Side-chain replacements in a nanobody against a copper chaperone

The target is a copper chaperone from Flavobacteriales.

Target sequence: MKHVLILMALALSSASFAQKKAQIEFQVSGVCGMCETRIEKALDVPGIIMADWDVETKKATVAYKTKVISEAQIHQLIANVGHDTEKIKATDEVYANIHGCCKYREGGGSCSGGDDHDDHDDRPE

Starting nanobody, numbered sequentially along the chain: AVQLQASGGGFVQPGGSLRLSCAASGFTVSSYGMGWFRQAPGKEREFVSYIPSGSGRTYYEDSVKGRFTISRDNSKNTVYLQMNSLRAEDTATYYCAASHDFIQEAEKWDYWGQGTQVTVSS

Predicted starting complex, target first:
């Protein structure tokens, strides 16, 4: 009787944990396609199924495996590369080191000339 | 009317390659997120790959990373899944689907194509 209950509990625990997924949406500060690349690359870690940041709406959509990574860790990863989220602000030191065209706190920089453009004085496409 | 037509499935030996096509009509593939899903007998339909609308990163289920590549040809209004280094575990019916935003629950996607069978057997 007791050993049967123990076996059933262990089996249920294993099955439940292997399949849990979630999806969240939240605002992330940023300006352009260089910001999109930085934010999405920061989320290229175990547990992330899909991560998209929309330049126009500033909305991040993240699908993830809840037993591998947490929502708090997702926000922290973005903040660690210099982008404020609704829940976690990038430190001033990290923010100061992002590309000038991505300086969203000063009212937004300009990344004219394309999403893959290097941050140098030559801007024509 | 919106239609998605998946094709390109077949029989292939382990290590072989196939290219699946998903031709769309009634909407522009670049305006939607496009996905590939697969379902083996007795299993739930599972995510395989995703290409967002416009520009952006492509995404892959862990077991297919490095072997499968999703791409889009806007001039043909078609999405592709290049499948390389195929394994017996890849045997399934493959479906393409469209949705404005990525949704992890397959049943909530806006449009679905008919499946195309991929069988990997020695």

All structures and effects on binding described here are computed predictions, plausible estimates rather than measurements.

What does R57N, in the binder's CDR2, do to the starting design? It is predicted to weaken binding. A long, positive side chain becomes a short, neutral amide, but neither version is placed reliably on the target, so no lost contact can be blamed. The starting design remains the current lead.

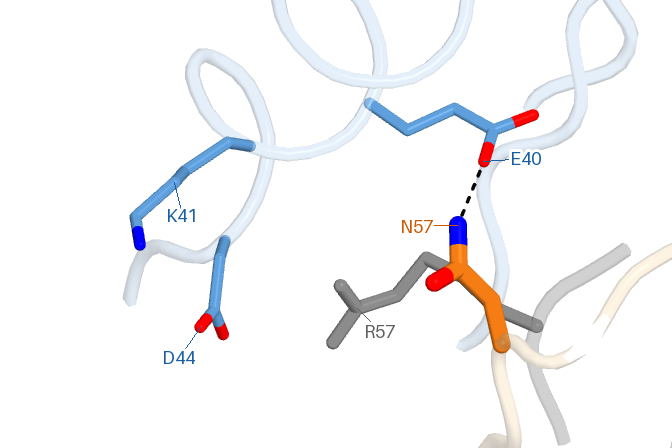
R57N with target E40, K41 and D44, showing the old side chain in gray, the new one in orange and target residues in blue. Each close-up shows one of several predicted models, with close polar atoms joined by dashes; the description keeps to bonds found in a majority of the models.

How does the CDR2 pair S55R+Y59V fare? It ranks worse than the current lead and is dropped. The mutant adds a positive charge and trades an aromatic ring for a small branched group. Its position on the target is uncertain, and the two effects cannot be separated.

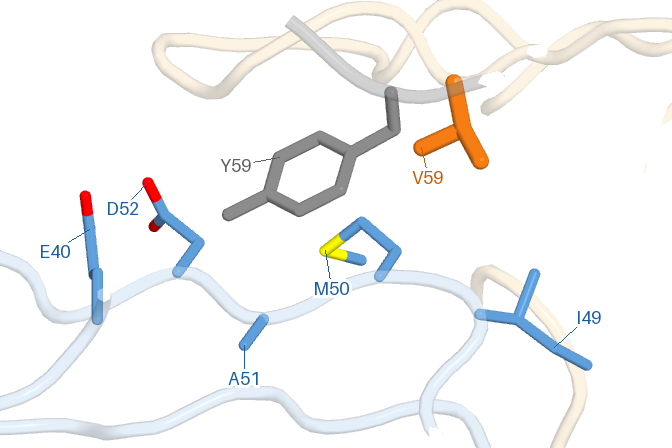
Y59V with target E40, I49, M50, A51 and D52.

What follows from D101Y in the binder's CDR3? The result is a predicted loss, so D101 stays. An acid gives way to a bulky aromatic ring, but there is no dependable binding geometry to explain the outcome.

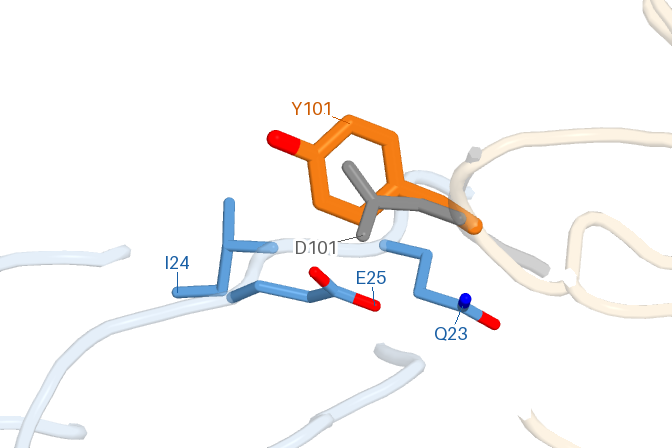
D101Y with target Q23, I24 and E25, the old binder laid onto the new pose.

Does a hydrophobic replacement, R57L, suit CDR2? The modelled interaction gets weaker, and arginine is retained. Leucine, like asparagine, removes a positive charge, which hints that the charge is useful, although the placement is again too uncertain to show why.

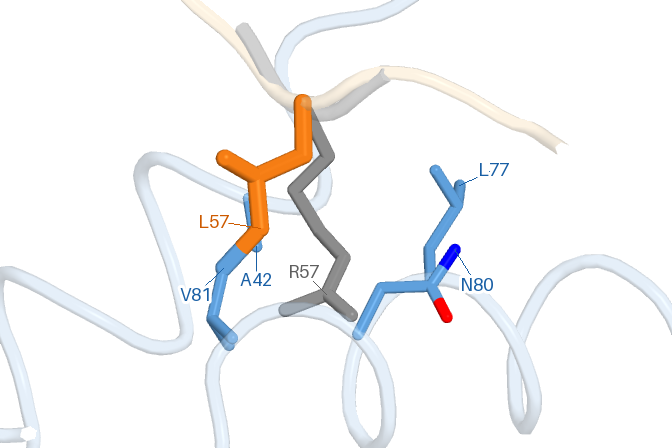
R57L with target A42, L77, N80 and V81, the old binder laid onto the new pose.

What is the effect of S55A+Y59Q in CDR2? This mutant is inferior by the score and is set aside. It removes a hydroxyl at binder position 55 and puts a flexible amide in place of the ring at 59. No trustworthy contacts are available to tell which matters.

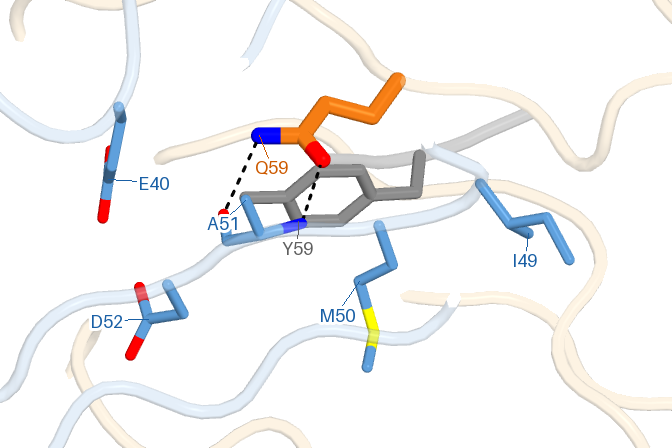
Y59Q with target E40, I49, M50, A51 and D52.

Where does R57N+Q104P+K108D, spanning CDR2 and CDR3, rank? It ranks worse, leaving the current lead unchanged. The binder becomes more negative, proline constrains CDR3, and the complex remains uncertain. R57N is unfavorable alone, so this says little about the other two replacements.

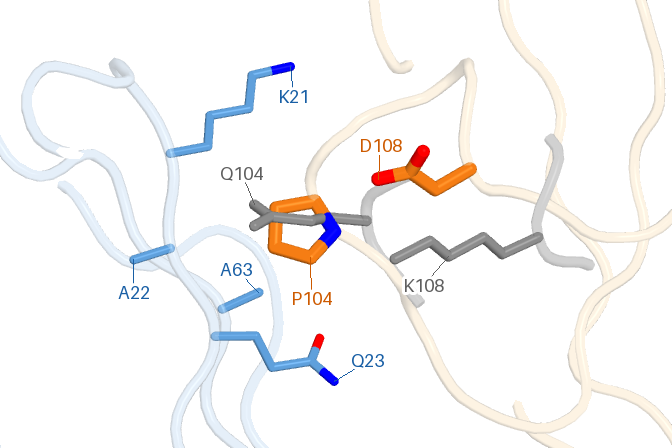
Q104P and K108D with target K21, A22, Q23 and A63.

What happens with Q104V alone in CDR3? It is predicted to strengthen binding greatly, and the mutant becomes the current lead. The nanobody now takes a well-defined position, with its V104 resting against target strand residues K21, Q23 and A63 and its backbone hydrogen bonding to Q23. Valine is nonpolar and favors an extended backbone, so it probably suits this surface of methyl and methylene groups better than polar, flexible glutamine does.

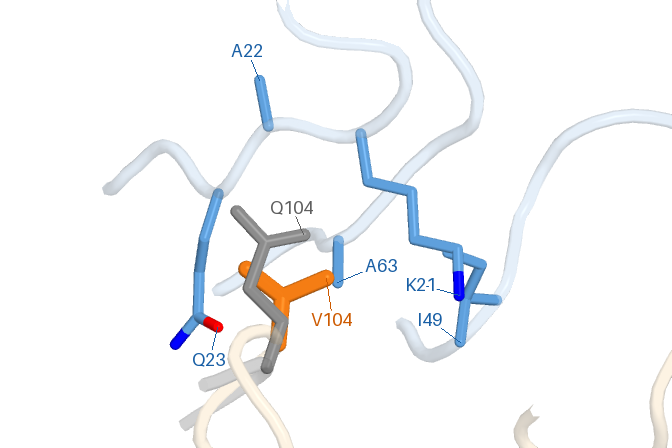
Q104V with target K21, A22, Q23, I49 and A63.

How does V104P, at the same binder position, compare? It brings a large predicted loss, so valine stays. Proline still touches target K21 and Q23 and makes a backbone hydrogen bond to K21, but it loses the contact with A63. The backbone bonds from binder positions 102 and 104 to target Q23 also disappear. Proline has no amide hydrogen and restricts the backbone, which likely disrupts the loop's pairing with the target strand.

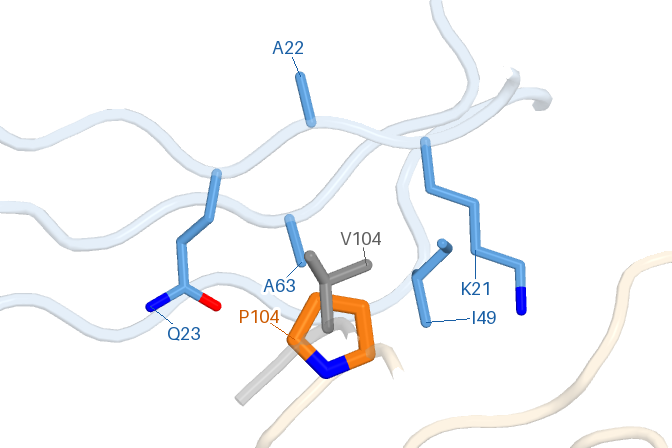
V104P with target K21, A22, Q23, I49 and A63.

What does R57Y+F102Q do across CDR2 and CDR3? The modelled interaction gets much weaker, and neither replacement is kept. In the current lead, binder R57 lies against target E40 and forms a salt bridge with D44. Binder F102 covers target I49, M50 and A63 while its backbone bonds to Q23. The mutant no longer has a reliable placement. Losing the charge pairing, the hydrophobic cover or both could be responsible.

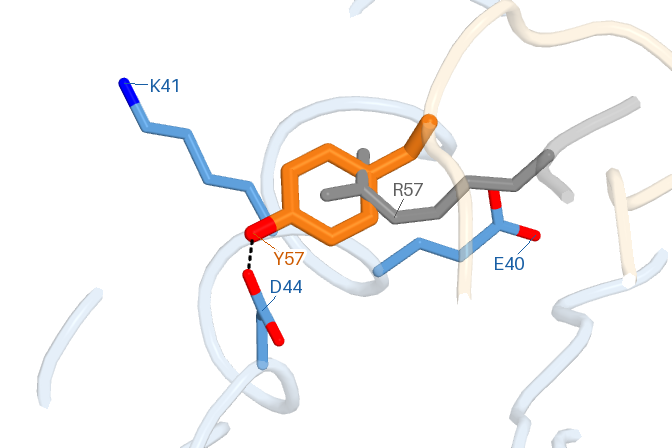
R57Y with target E40, K41 and D44.

How does CDR2 respond to P52K+Y59H? The pair gives a predicted gain and is carried into the current lead. Binder P52 has no consistent target partner, whereas K52 forms salt bridges with target D52 and D54. Binder H59 keeps tyrosine's contact with target M50 and its hydrogen bond to the A51 backbone, gives up packing against I49 and A51, and adds a hydrogen bond to D52. Both new side chains seem suited to this acidic strand, though neither is tested alone.

The nanobody also shifts. Its framework F47 meets target M50, and its R57 switches salt bridge from target D44 to E36. Binder F102 leaves target I49, and binder E61 loses its salt bridge to target K65.

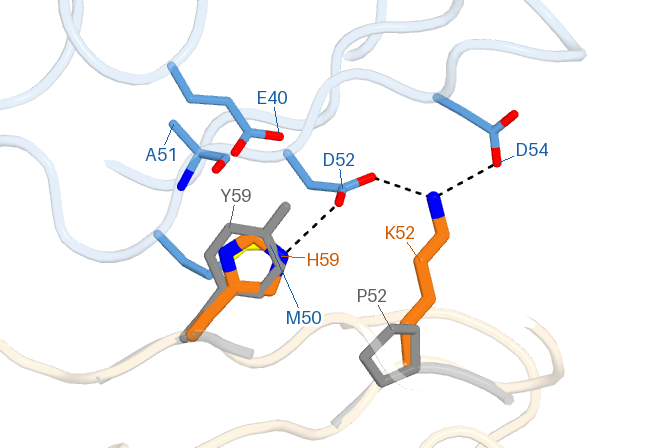
Y59H and P52K with target E40, M50, A51, D52 and D54, the old binder laid onto the new pose.

Does E105F in CDR3 alter the ranking? It ranks about the same and is not adopted. Binder E105 has no lasting contact with the target, while F105 leans on target K21 and binder V104 gains a backbone hydrogen bond to that lysine. Added contacts do not necessarily bring a predicted gain.

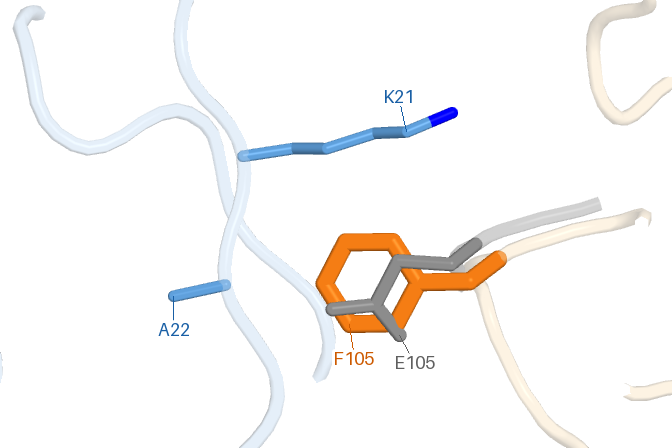
E105F with target K21 and A22.

What about I103H in the same loop? Predicted binding is essentially unchanged, and the current lead stands. Either side chain only grazes target Q23, which may explain the tolerance. Nearby, binder F102 gains contact with target Q23 while binder V104 loses contact with target K21.

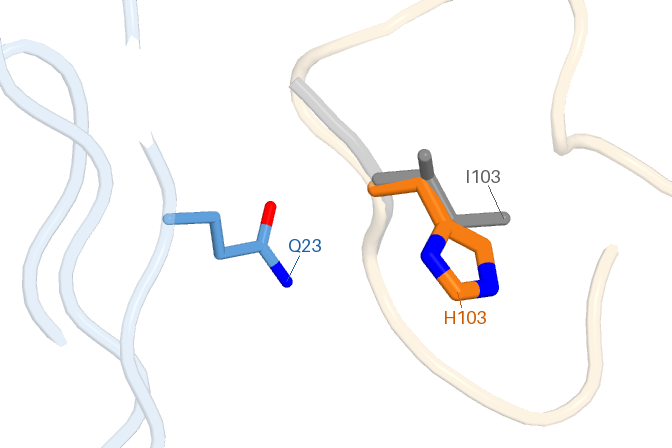
I103H with target Q23.

What comes of H59F+V104I, in CDR2 and CDR3? The pair is predicted to weaken binding and is dropped. Binder F59 sits against target M50, A51 and D52, but its ring cannot make histidine's hydrogen bonds. Binder I104 retains valine's contacts and also reaches target I49, and binder E61 regains its salt bridge to target K65. The missing hydrogen bonds are the likelier cause, although the pair does not isolate them.

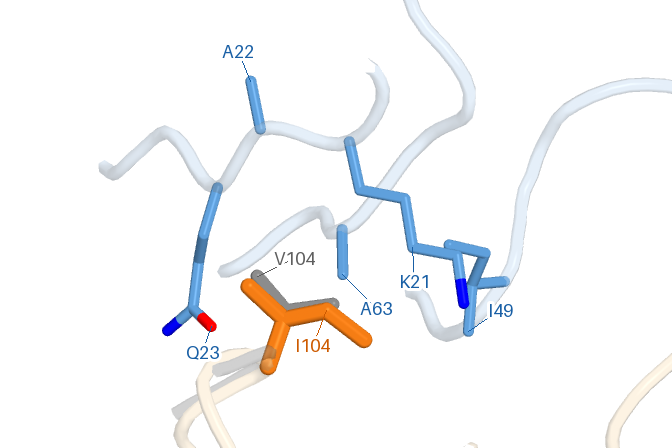
V104I with target K21, A22, Q23, I49 and A63.

How does R57K+H59Y+V104A compare with the current lead? It is inferior by the score and is not kept. Binder K57 extends arginine's pairing with target E36 to E40 and D52. However, binder Y59 lacks the hydrogen bond to the target A51 backbone here, and A104 keeps only its backbone bond to target Q23, losing K21 and A63. Binder F47 also leaves target M50, while F102 gains target A63. The losses plausibly outweigh the added salt bridges.

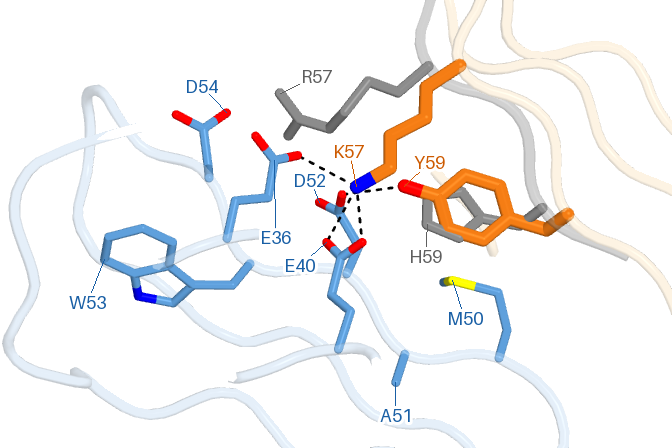
R57K and H59Y with target E36, E40 and M50 through D54.

What is the outcome of H59N+I103T+V104E? It ranks far worse, so the current lead holds. The mutant has no convincing placement on the target. Glutamate at binder position 104 would put a charge where valine meets target A63, and the shorter N59 might miss histidine's partners, target A51 and D52. Both explanations are inferences from the current lead's contacts.

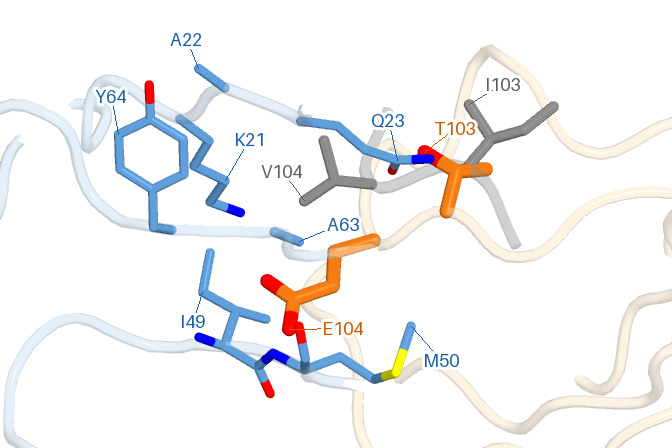
V104E and I103T with target K21, Q23, I49, M50 and A63, the mutant laid onto the earlier design's pose.

How does H59R+I103S affect the binder? It is predicted to weaken binding sharply and is discarded. Binder R59 keeps contact with target M50 and D52 and the bond to the A51 backbone, and forms salt bridges with E40 and D52 in place of histidine's hydrogen bond to D52. Binder S103, like isoleucine, only brushes target Q23. These contacts do not explain so large a loss.

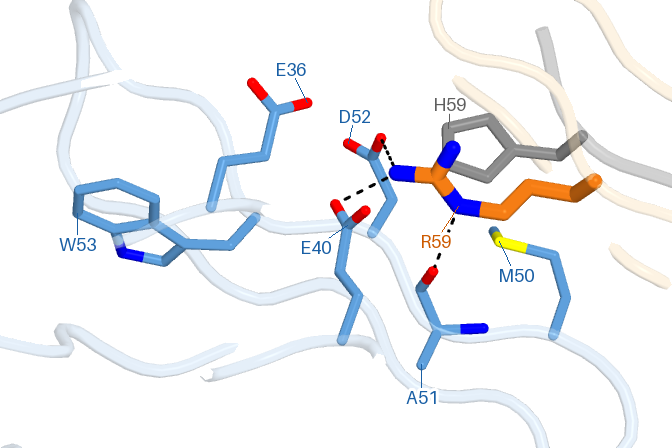
H59R with target E36, E40, M50, A51, D52 and W53.

What does R57K+I103F+V104I do? The modelled interaction gets stronger, and all three replacements join the current lead. Where binder R57 pairs only with target E36, K57 bridges E36, E40 and D52 and hydrogen bonds to the W53 backbone. Binder I104 adds target I49 to valine's contacts. Binder F103 hardly meets target Q23, though F102 now rests on it. No single replacement can take the credit. R57K and V104I each appear earlier in a losing mutant that also replaces H59, which suggests that keeping this histidine matters.

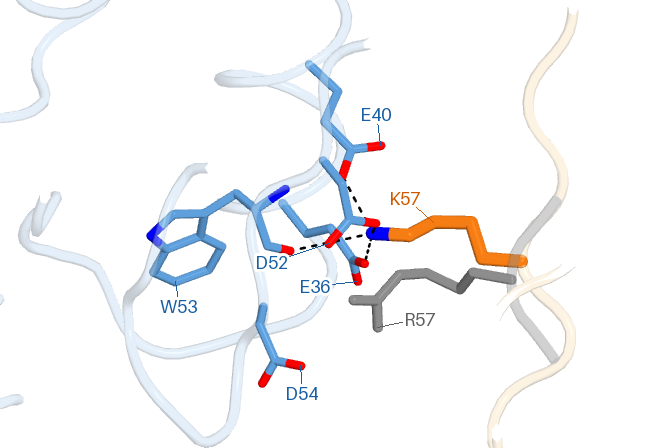
R57K with target E36, E40, D52, W53 and D54.

The best design overall carries P52K+R57K+Y59H+I103F+Q104I, ranks far better than the start and has a confidently predicted interface.

Its sequence is: AVQLQASGGGFVQPGGSLRLSCAASGFTVSSYGMGWFRQAPGKEREFVSYIKSGSGKTHYEDSVKGRFTISRDNSKNTVYLQMNSLRAEDTATYYCAASHDFFIEAEKWDYWGQGTQVTVSS

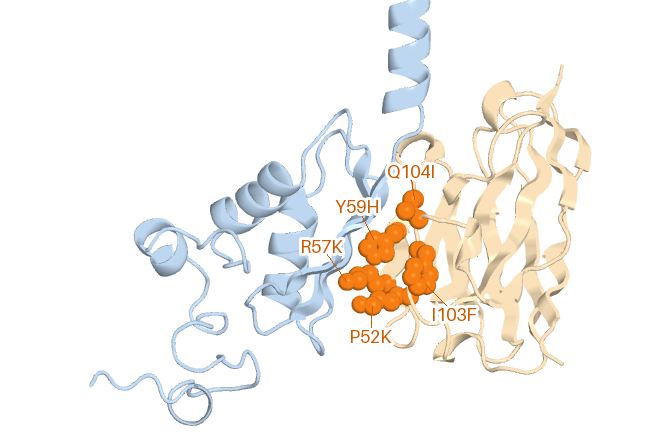
The whole final complex, with the target in pale blue, the binder in pale orange and side chains that differ from the start as orange spheres.

Against this target, the predictions favor a branched hydrophobic side chain at binder position 104, valine or isoleucine, lying against target K21 and A63. They also favor a CDR3 backbone that can hydrogen bond to target Q23 from positions 102 and 104. In the best design, binder F102 and framework F47 cover target M50, F47 also meets I49, and framework K65 pairs with target D44. Binder positions 103 and 105 appear more tolerant.

In CDR2, the predictions favor lysines at 52 and 57, facing the target's acidic E36, E40, D52 and D54, and histidine at 59 to hydrogen bond with target A51 and D52. They disfavor proline or glutamine at binder position 104 and the uncharged replacements tried at 57. On the less direct evidence of combined replacements, they also disfavor alanine or glutamate at 104, glutamine at 102, and exchanging H59, even for an arginine that adds salt bridges.